Designing a minibinder against a Rhodobacterales integrase

The binder covers a largely helical surface of an integrase from Rhodobacterales, where charged side chains lie beside a nonpolar patch bordered by loops. The binder itself is a helical protein of 65 residues. Every structure and every effect on binding described here comes from computation, and none is measured.

Target sequence: MTQEKVSPLRARMIEDMRIKGLGESSQKAHIRAVRYFVEFLGRSPDTATEEDLRAYQLHMVNTNVTPSTYNVRLVGLRFFFETTCKRPELKDCLHFRTEAPVTLASFPSFAAI

Starting binder: QNEDDDEEAGLSDEEADFFLLNALYEKYKKSNKGKLSEEELEKVKKAARSFVSADIIEKWAKRRQ

Backbone model:
Amino acid sequence: MTQEKVSPLRARMIEDMRIKGLGESSQKAHIRAVRYFVEFLGRSPDTATEEDLRAYQLHMVNTNVTPSTYNVRLVGLRFFFETTCKRPELKDCLHFRTEAPVTLASFPSFAAI
Amino acid sequence: QNEDDDEEAGLSDEEADFFLLNALYEKYKKSNKGKLSEEELEKVKKAARSFVSADIIEKWAKRRQ
Repeated sequence: MTQEKVSPLRARMIEDMRIKGLGESSQKAHIRAVRYFVEFLGRSPDTATEEDLRAYQLHMVNTNVTPSTYNVRLVGLRFFFETTCKRPELKDCLHFRTEAPVTLASFPSFAAI
Repeated sequence: QNEDDDEEAGLSDEEADFFLLNALYEKYKKSNKGKLSEEELEKVKKAARSFVSADIIEKWAKRRQ
């Protein structure tokens, strides 16, 4: 029987998160973030390219994922690629969004000059 | 249970993996080319196998039959 309780890739990620001292909720959030990415990608997440990450970020924007949820997913992906996949260069492809869209347009527009 | 809340509470690993497998299946099913063939079902399994254990995939596939 070659089957395991978790896949080798997920098992490695879990070990990495435990070594980094992440709490249980953070670990679950990171696993969930990778799970959502696998759903989008439709193949092994460790095979992702820069273009795949660009497309995923656009997908989340185009489907109106909130900035908070978007950022939580990117935090999990950054951990996965940087720590588990040993591809730290991919973090330059991850562009976090502002969580609170409080802009000058909200105040200066109403206060019109 | 929206994504703005902490969602790890109450959801088992197996339940979350089933949601992933179902989402991949629905993705192919929405092609409207007819039902998924055995080949397409194996493609769903292969896509998920790197992150979902074979035991969970086999359990999911059995429930599909």

Target residues are always labelled as such, and all others belong to the binder. Each candidate is made from and compared with the current lead, initially the starting binder.

Assume serine is put in place of Glu8, in the first helix. Is binding predicted to drop?

Result: No, it is predicted to stay level. Glu8 has no steady partner, and the hydrogen bond that serine forms with target Tyr36 brings no evident benefit. The edit is not kept.

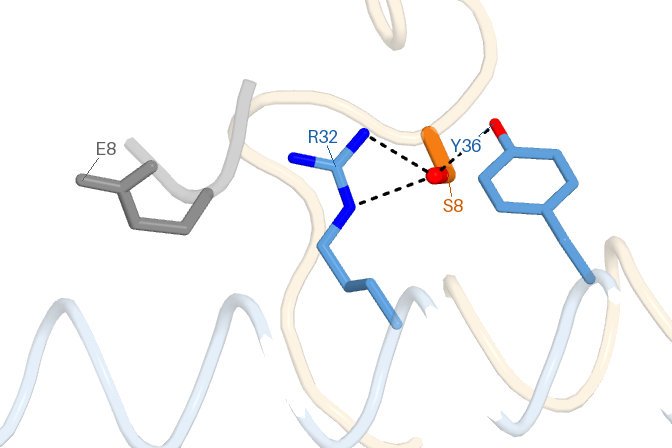
Serine in place of Glu8 near target Arg32 and Tyr36, with the old binder laid onto the new pose, the old side chain gray, the new one orange and target residues blue. Dashes in these pictures mark polar contacts in a single prediction; the discussion ignores those that don't recur across predictions.

Does asparagine in place of Asp13, in the second helix, weaken predicted binding?

Result: No, it is about unchanged. Salt bridges to target Arg10 and Arg35 give way to a hydrogen bond with the latter. Asp17, which pairs with both arginines, may cover for the missing charge. Asp13 stays.

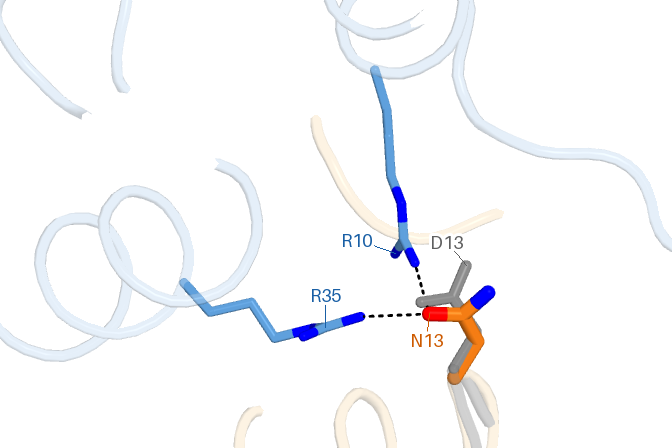
Asparagine in place of Asp13, beside target Arg10 and Arg35.

Is a candidate with aspartate in place of Asn2, methionine in place of Leu20 and alanines in place of Asp6 and Ser50 predicted to outperform the current lead?

Result: No, it is on par and is set aside. Met20 touches target Arg35 and Val38 but loses target Glu39. Ala50 keeps its backbone bond to target Ser7 and rests against target Ser44, though it has no hydroxyl to bond with it. Asp13 also loses its bridge to target Arg35. Together these losses appear tolerable.

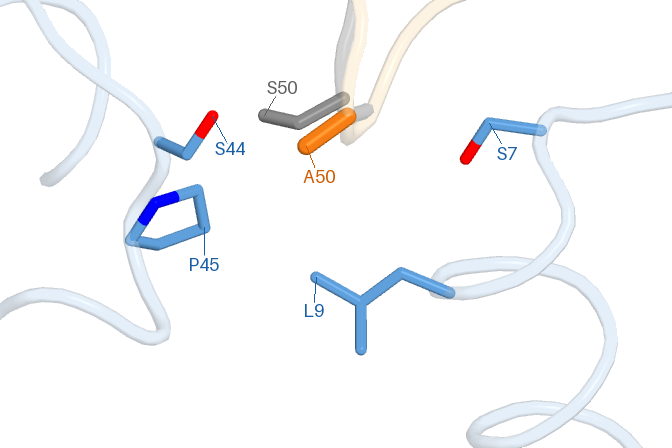
Alanine in place of Ser50, near target Ser7 and Ser44.

Do glutamine in place of Leu24 and phenylalanine in place of Ser50 improve the fit to the target?

Result: No, predicted binding is far worse, and the binder cannot be placed reliably. In the current lead, Leu24 lies against target Glu39, and Ser50 sits in a loop bonded to target Ser7 and Ser44. Since alanine is tolerated there, the large ring may crowd the site, but neither edit is tested alone. Both are dropped.

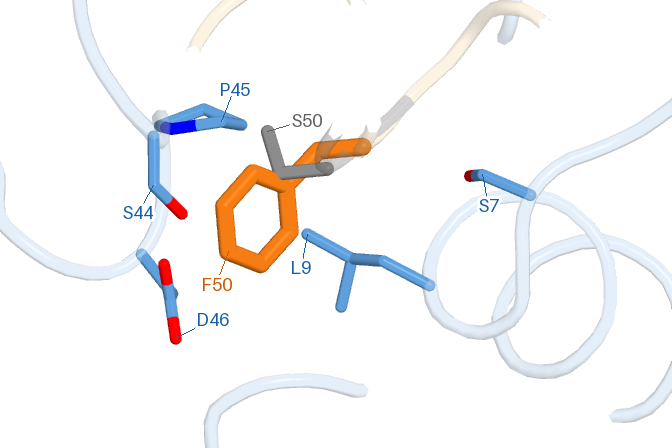
Phenylalanine in place of Ser50, near target Ser7, Leu9 and Ser44.

Suppose the binder has glutamine in place of Glu7, tryptophan in place of Leu20, threonine in place of Leu24 and histidine in place of Phe51. Is binding expected to fall?

Result: Yes, steeply, and no dependable complex emerges. Phe51 normally reaches from its loop to target Met13, Ile31 and Val34, a nonpolar patch that probably suits polar histidine poorly. Replacing both leucines may also disturb the contact face of the second helix. The current lead stands.

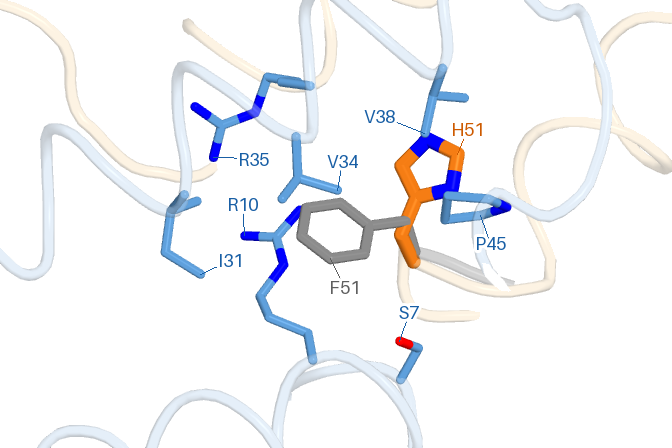
Histidine in place of Phe51, laid onto the earlier pose near target Ile31 and Val34.

Do histidine in place of Leu20 and methionine in place of Phe51 make a weaker binder?

Result: Yes, it is predicted to be far weaker, with its placement uncertain. Leu20 lies across target Arg35, Val38 and Glu39. Histidine is more polar and methionine lacks a flat ring, so two nonpolar contacts may suffer at once. Neither edit is kept.

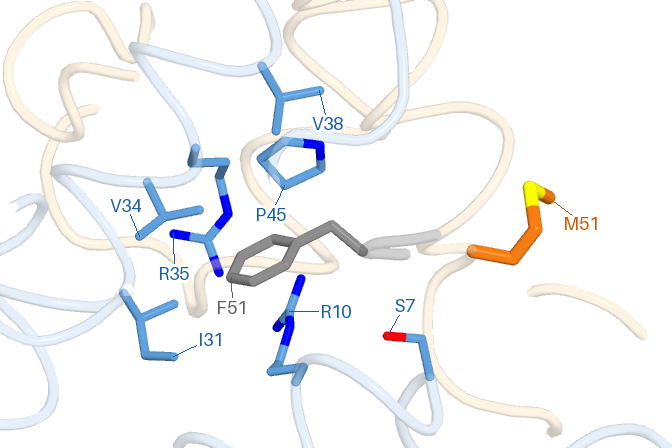
Methionine in place of Phe51, laid onto the earlier pose near target Arg10 and Val34.

Does a candidate with aspartate in place of Glu7, valine in place of Ala16, glutamate in place of Ala47 and isoleucine in place of Phe51 outperform the current lead?

Result: No, it falls far behind in predicted binding and is discarded. Its position on the target is unresolved. Ala16 and Ala47 sit against target Arg35 and Gly42 respectively, where larger side chains may not fit, and branched isoleucine may fill the ring's space badly.

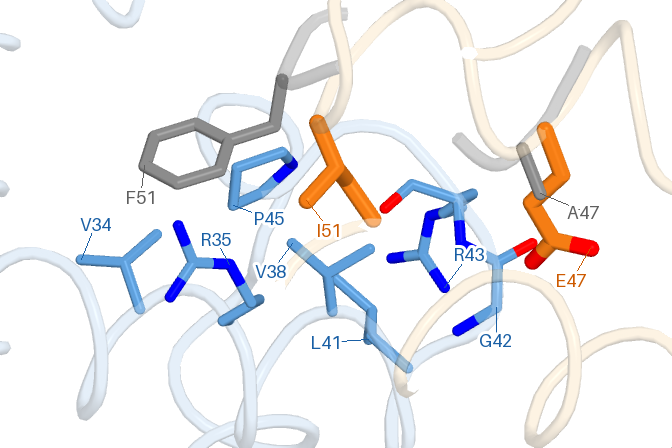
Isoleucine in place of Phe51 and glutamate in place of Ala47, laid onto the earlier pose near target Val38 and Gly42.

Do valine in place of Leu20 and alanine in place of Ser53 make the surfaces more complementary?

Result: No, computed binding worsens greatly, leaving no trustworthy arrangement to inspect. Valine may be too short to span leucine's site. Ser53, which touches target Val6, also bonds to the backbone of target Lys5 through a hydroxyl that alanine lacks. Either edit could be responsible, and both are dropped.

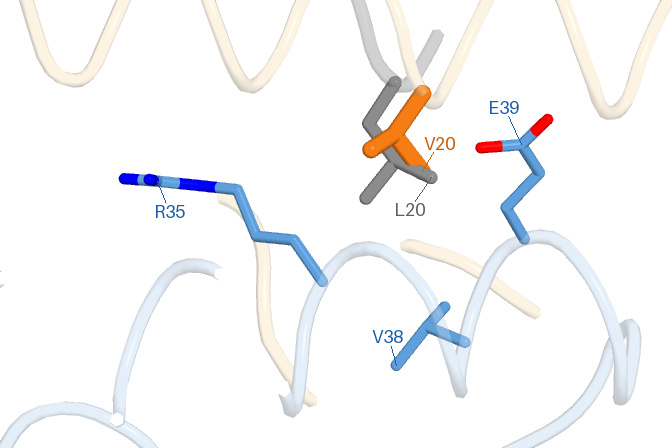
Valine in place of Leu20, beside target Arg35, Val38 and Glu39.

Assume arginine is introduced in place of Phe19, in the second helix. Is binding predicted to drop?

Result: No, it is predicted to rise. Phenylalanine makes no lasting contact, whereas arginine lies against target Tyr36 and forms a salt bridge with target Glu39. Its reach and positive charge likely explain the gain. In the first helix, Asp4 also picks up target Thr66 and Thr69, and Asp6 bonds to target Tyr36. This becomes the current lead.

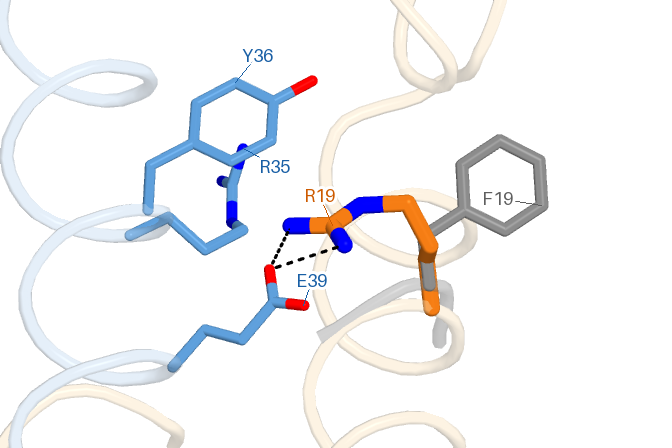
Arginine in place of Phe19, near target Tyr36 and Glu39.

Do tyrosine in place of Arg19 and proline in place of Ala54 weaken binding?

Result: Yes, modelled binding is weaker. Tyrosine, like phenylalanine before it, finds no steady partner, and the Asp4 contacts disappear. Position 54 only grazes target Glu4 either way, so losing arginine is the likelier cause. The current lead is retained.

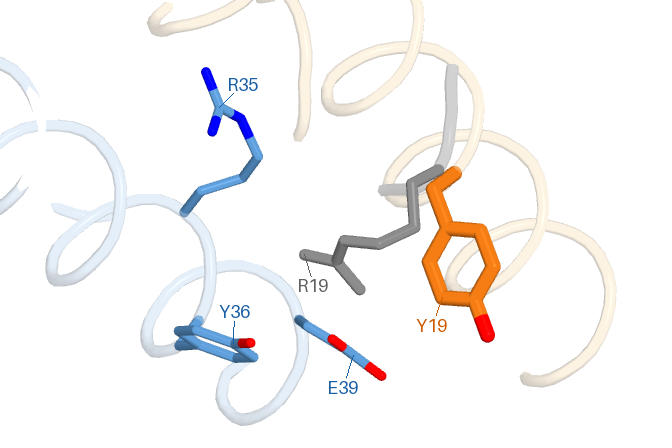
Tyrosine in place of Arg19, near target Tyr36 and Glu39.

Does a candidate with asparagine in place of Gln1, aspartate in place of Asn2, glutamate in place of Asp13 and valine in place of Glu40 surpass the current lead?

Result: Yes, it is predicted to bind better, and all four edits carry forward. Glu13 keeps the bridges to target Arg10 and Arg35, perhaps more comfortably with its longer side chain. Asp2 brushes target Asn64 and Val65, while positions 1 and 40 make no steady contact. Ser50 gains target Leu9, but Asp4 loses hydrogen bonds. The contacts do not single out a cause.

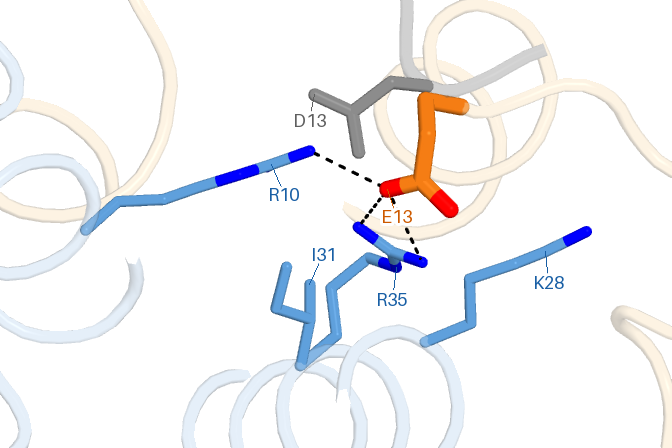
Glutamate in place of Asp13, beside target Arg10 and Arg35.

Do tyrosine in place of Asp6 and methionine in place of Leu20 improve the interface?

Result: Yes, predicted binding improves, making this the current lead. Asp6 only skims the target, and Tyr6 has no stable contact. Met20 covers the same residues as leucine. Elsewhere, Ser50, Phe51 and Ser53 gain packing against target Ser44, Val38 and Val6 respectively, while Glu7 and Glu8 lose polar contacts. Flexible methionine may let the loop settle, but the earlier candidate containing it only draws level, so the credit is uncertain.

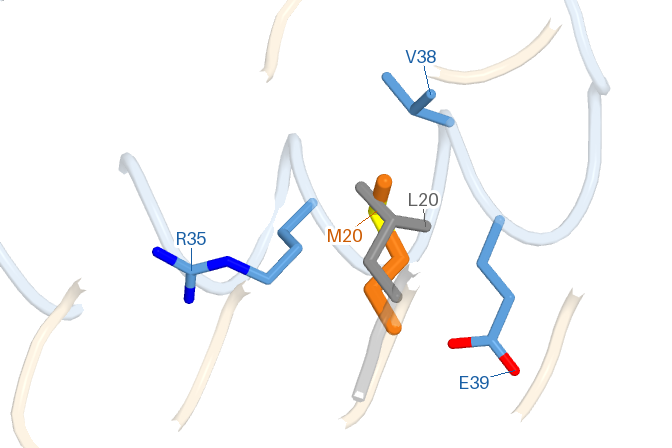
Methionine in place of Leu20, beside target Arg35, Val38 and Glu39.

Suppose glutamate is put in place of Asp55, in the fourth helix. Is binding expected to fall?

Result: No, it is expected to hold level. A glancing contact with target Gln3 shifts to equally faint ones with target Glu4 and Lys5, suggesting a peripheral position. Asp55 stays.

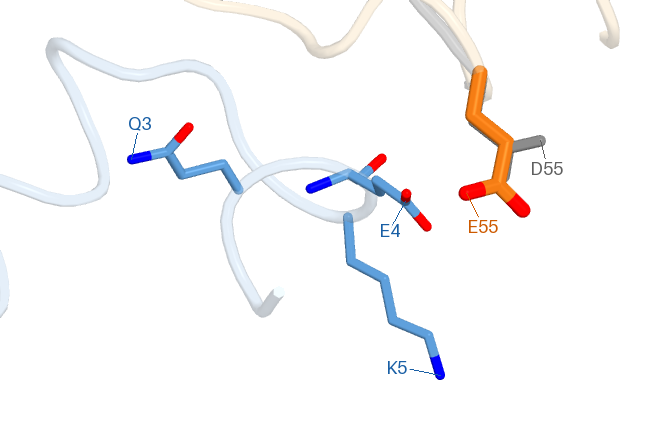
Glutamate in place of Asp55, near target Gln3, Glu4 and Lys5.

Do serine in place of Asp5 and proline in place of Ser53 make a weaker binder?

Result: Yes, it is predicted to be weaker. Ser5 touches target Thr69 but gives up a salt bridge to target Arg73. Pro53 trades packing against target Val6 for faint contacts nearby and may constrain the loop. Either loss could matter, and neither edit is kept.

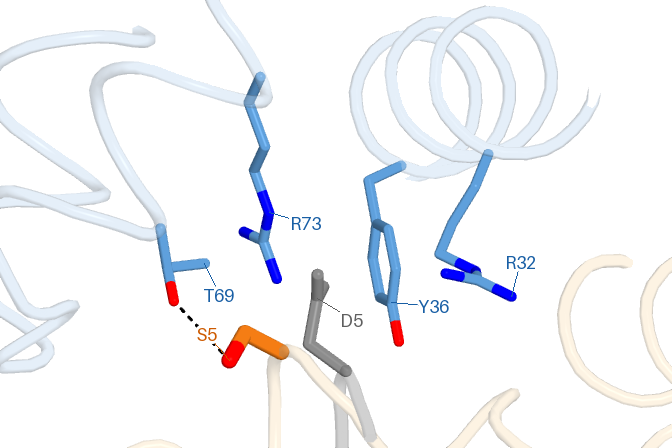
Serine in place of Asp5, near target Thr69 and Arg73.

Does a candidate with threonine in place of Asn1 and glutamine in place of Phe51 outperform the current lead?

Result: No, its computed binding is worse, and it is set aside. Gln51 keeps the backbone bonds to target Ser7 and Arg10 but leaves the nonpolar patch for target Pro45, which suggests that the ring's packing matters. Position 1 also moves from target Thr63 to target Arg73, and among other shifts Glu13 loses its bridge to target Arg10.

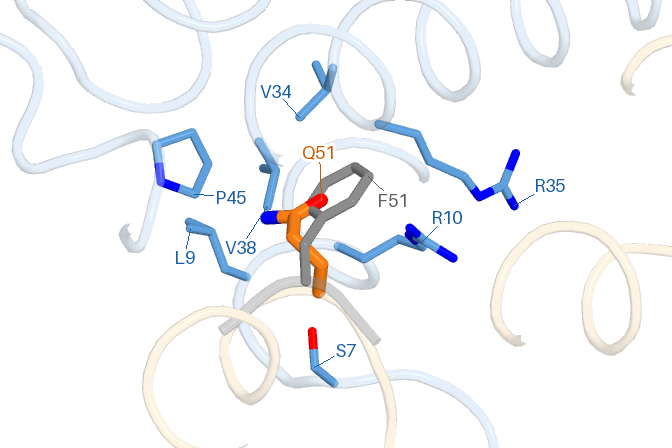
Glutamine in place of Phe51, near target Val34, Val38 and Pro45.

Do leucine in place of Glu13, proline in place of Asp17, phenylalanine in place of Leu24 and methionine in place of Phe51 improve complementarity?

Result: No, predicted binding is far worse, with no reliable bound structure. Both acids that pair with target Arg10 and Arg35 are gone, as is the ring at position 51, and proline may distort the second helix. None of these edits is kept.

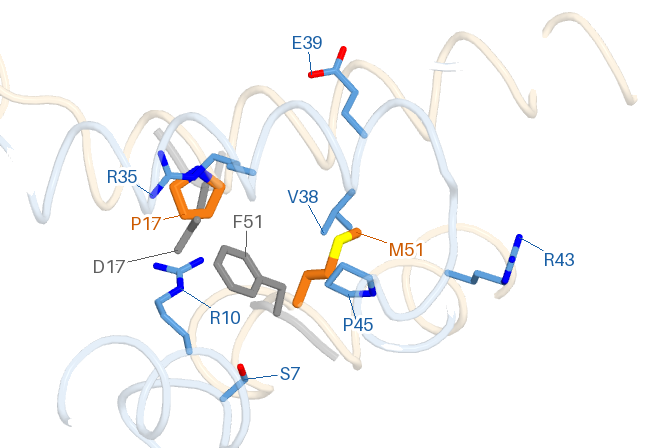
Methionine in place of Phe51 and proline in place of Asp17, laid onto the earlier pose near target Arg10 and Arg35.

The best design overall carries Asn1, Asp2, Tyr6, Glu13, Arg19, Met20 and Val40. It is predicted to bind far better than the starting binder, and its interface is modelled with confidence.

Final binder: NDEDDYEEAGLSEEEADFRMLNALYEKYKKSNKGKLSEEVLEKVKKAARSFVSADIIEKWAKRRQ

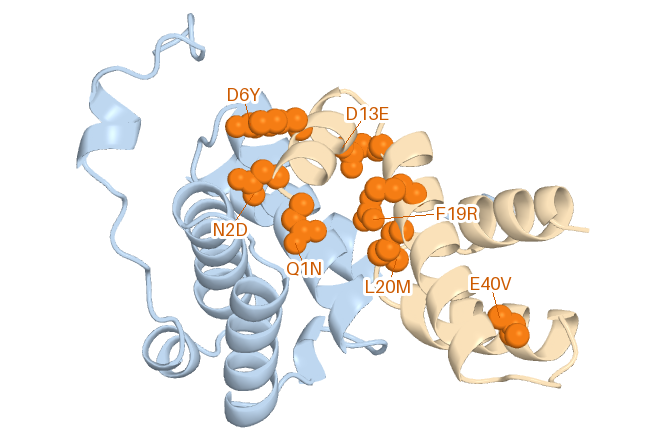
The whole final complex, with the target pale blue, the binder pale orange and side chains that differ from the start as orange spheres.

For this target, the predictions favor a nonpolar center with matched charges around it. That means phenylalanine at position 51 against target Met13, Ile31, Val34 and Val38, and methionine or leucine at 20. Acids at 13 and 17 face target Arg10 and Arg35, although asparagine is tolerated at 13. Arginine at 19, reaching target Tyr36 and Glu39, is the one gain traced to a single edit. An acid at 5, a small residue at 50 and serine at 53 also appear worth keeping.

The predictions argue against aromatic residues at 19, replacing Phe51, short or ring-bearing side chains at 20, bulk at 50, and proline at 17 or 53. Most of these cautions come from combined edits, so the blame on any one position remains an inference.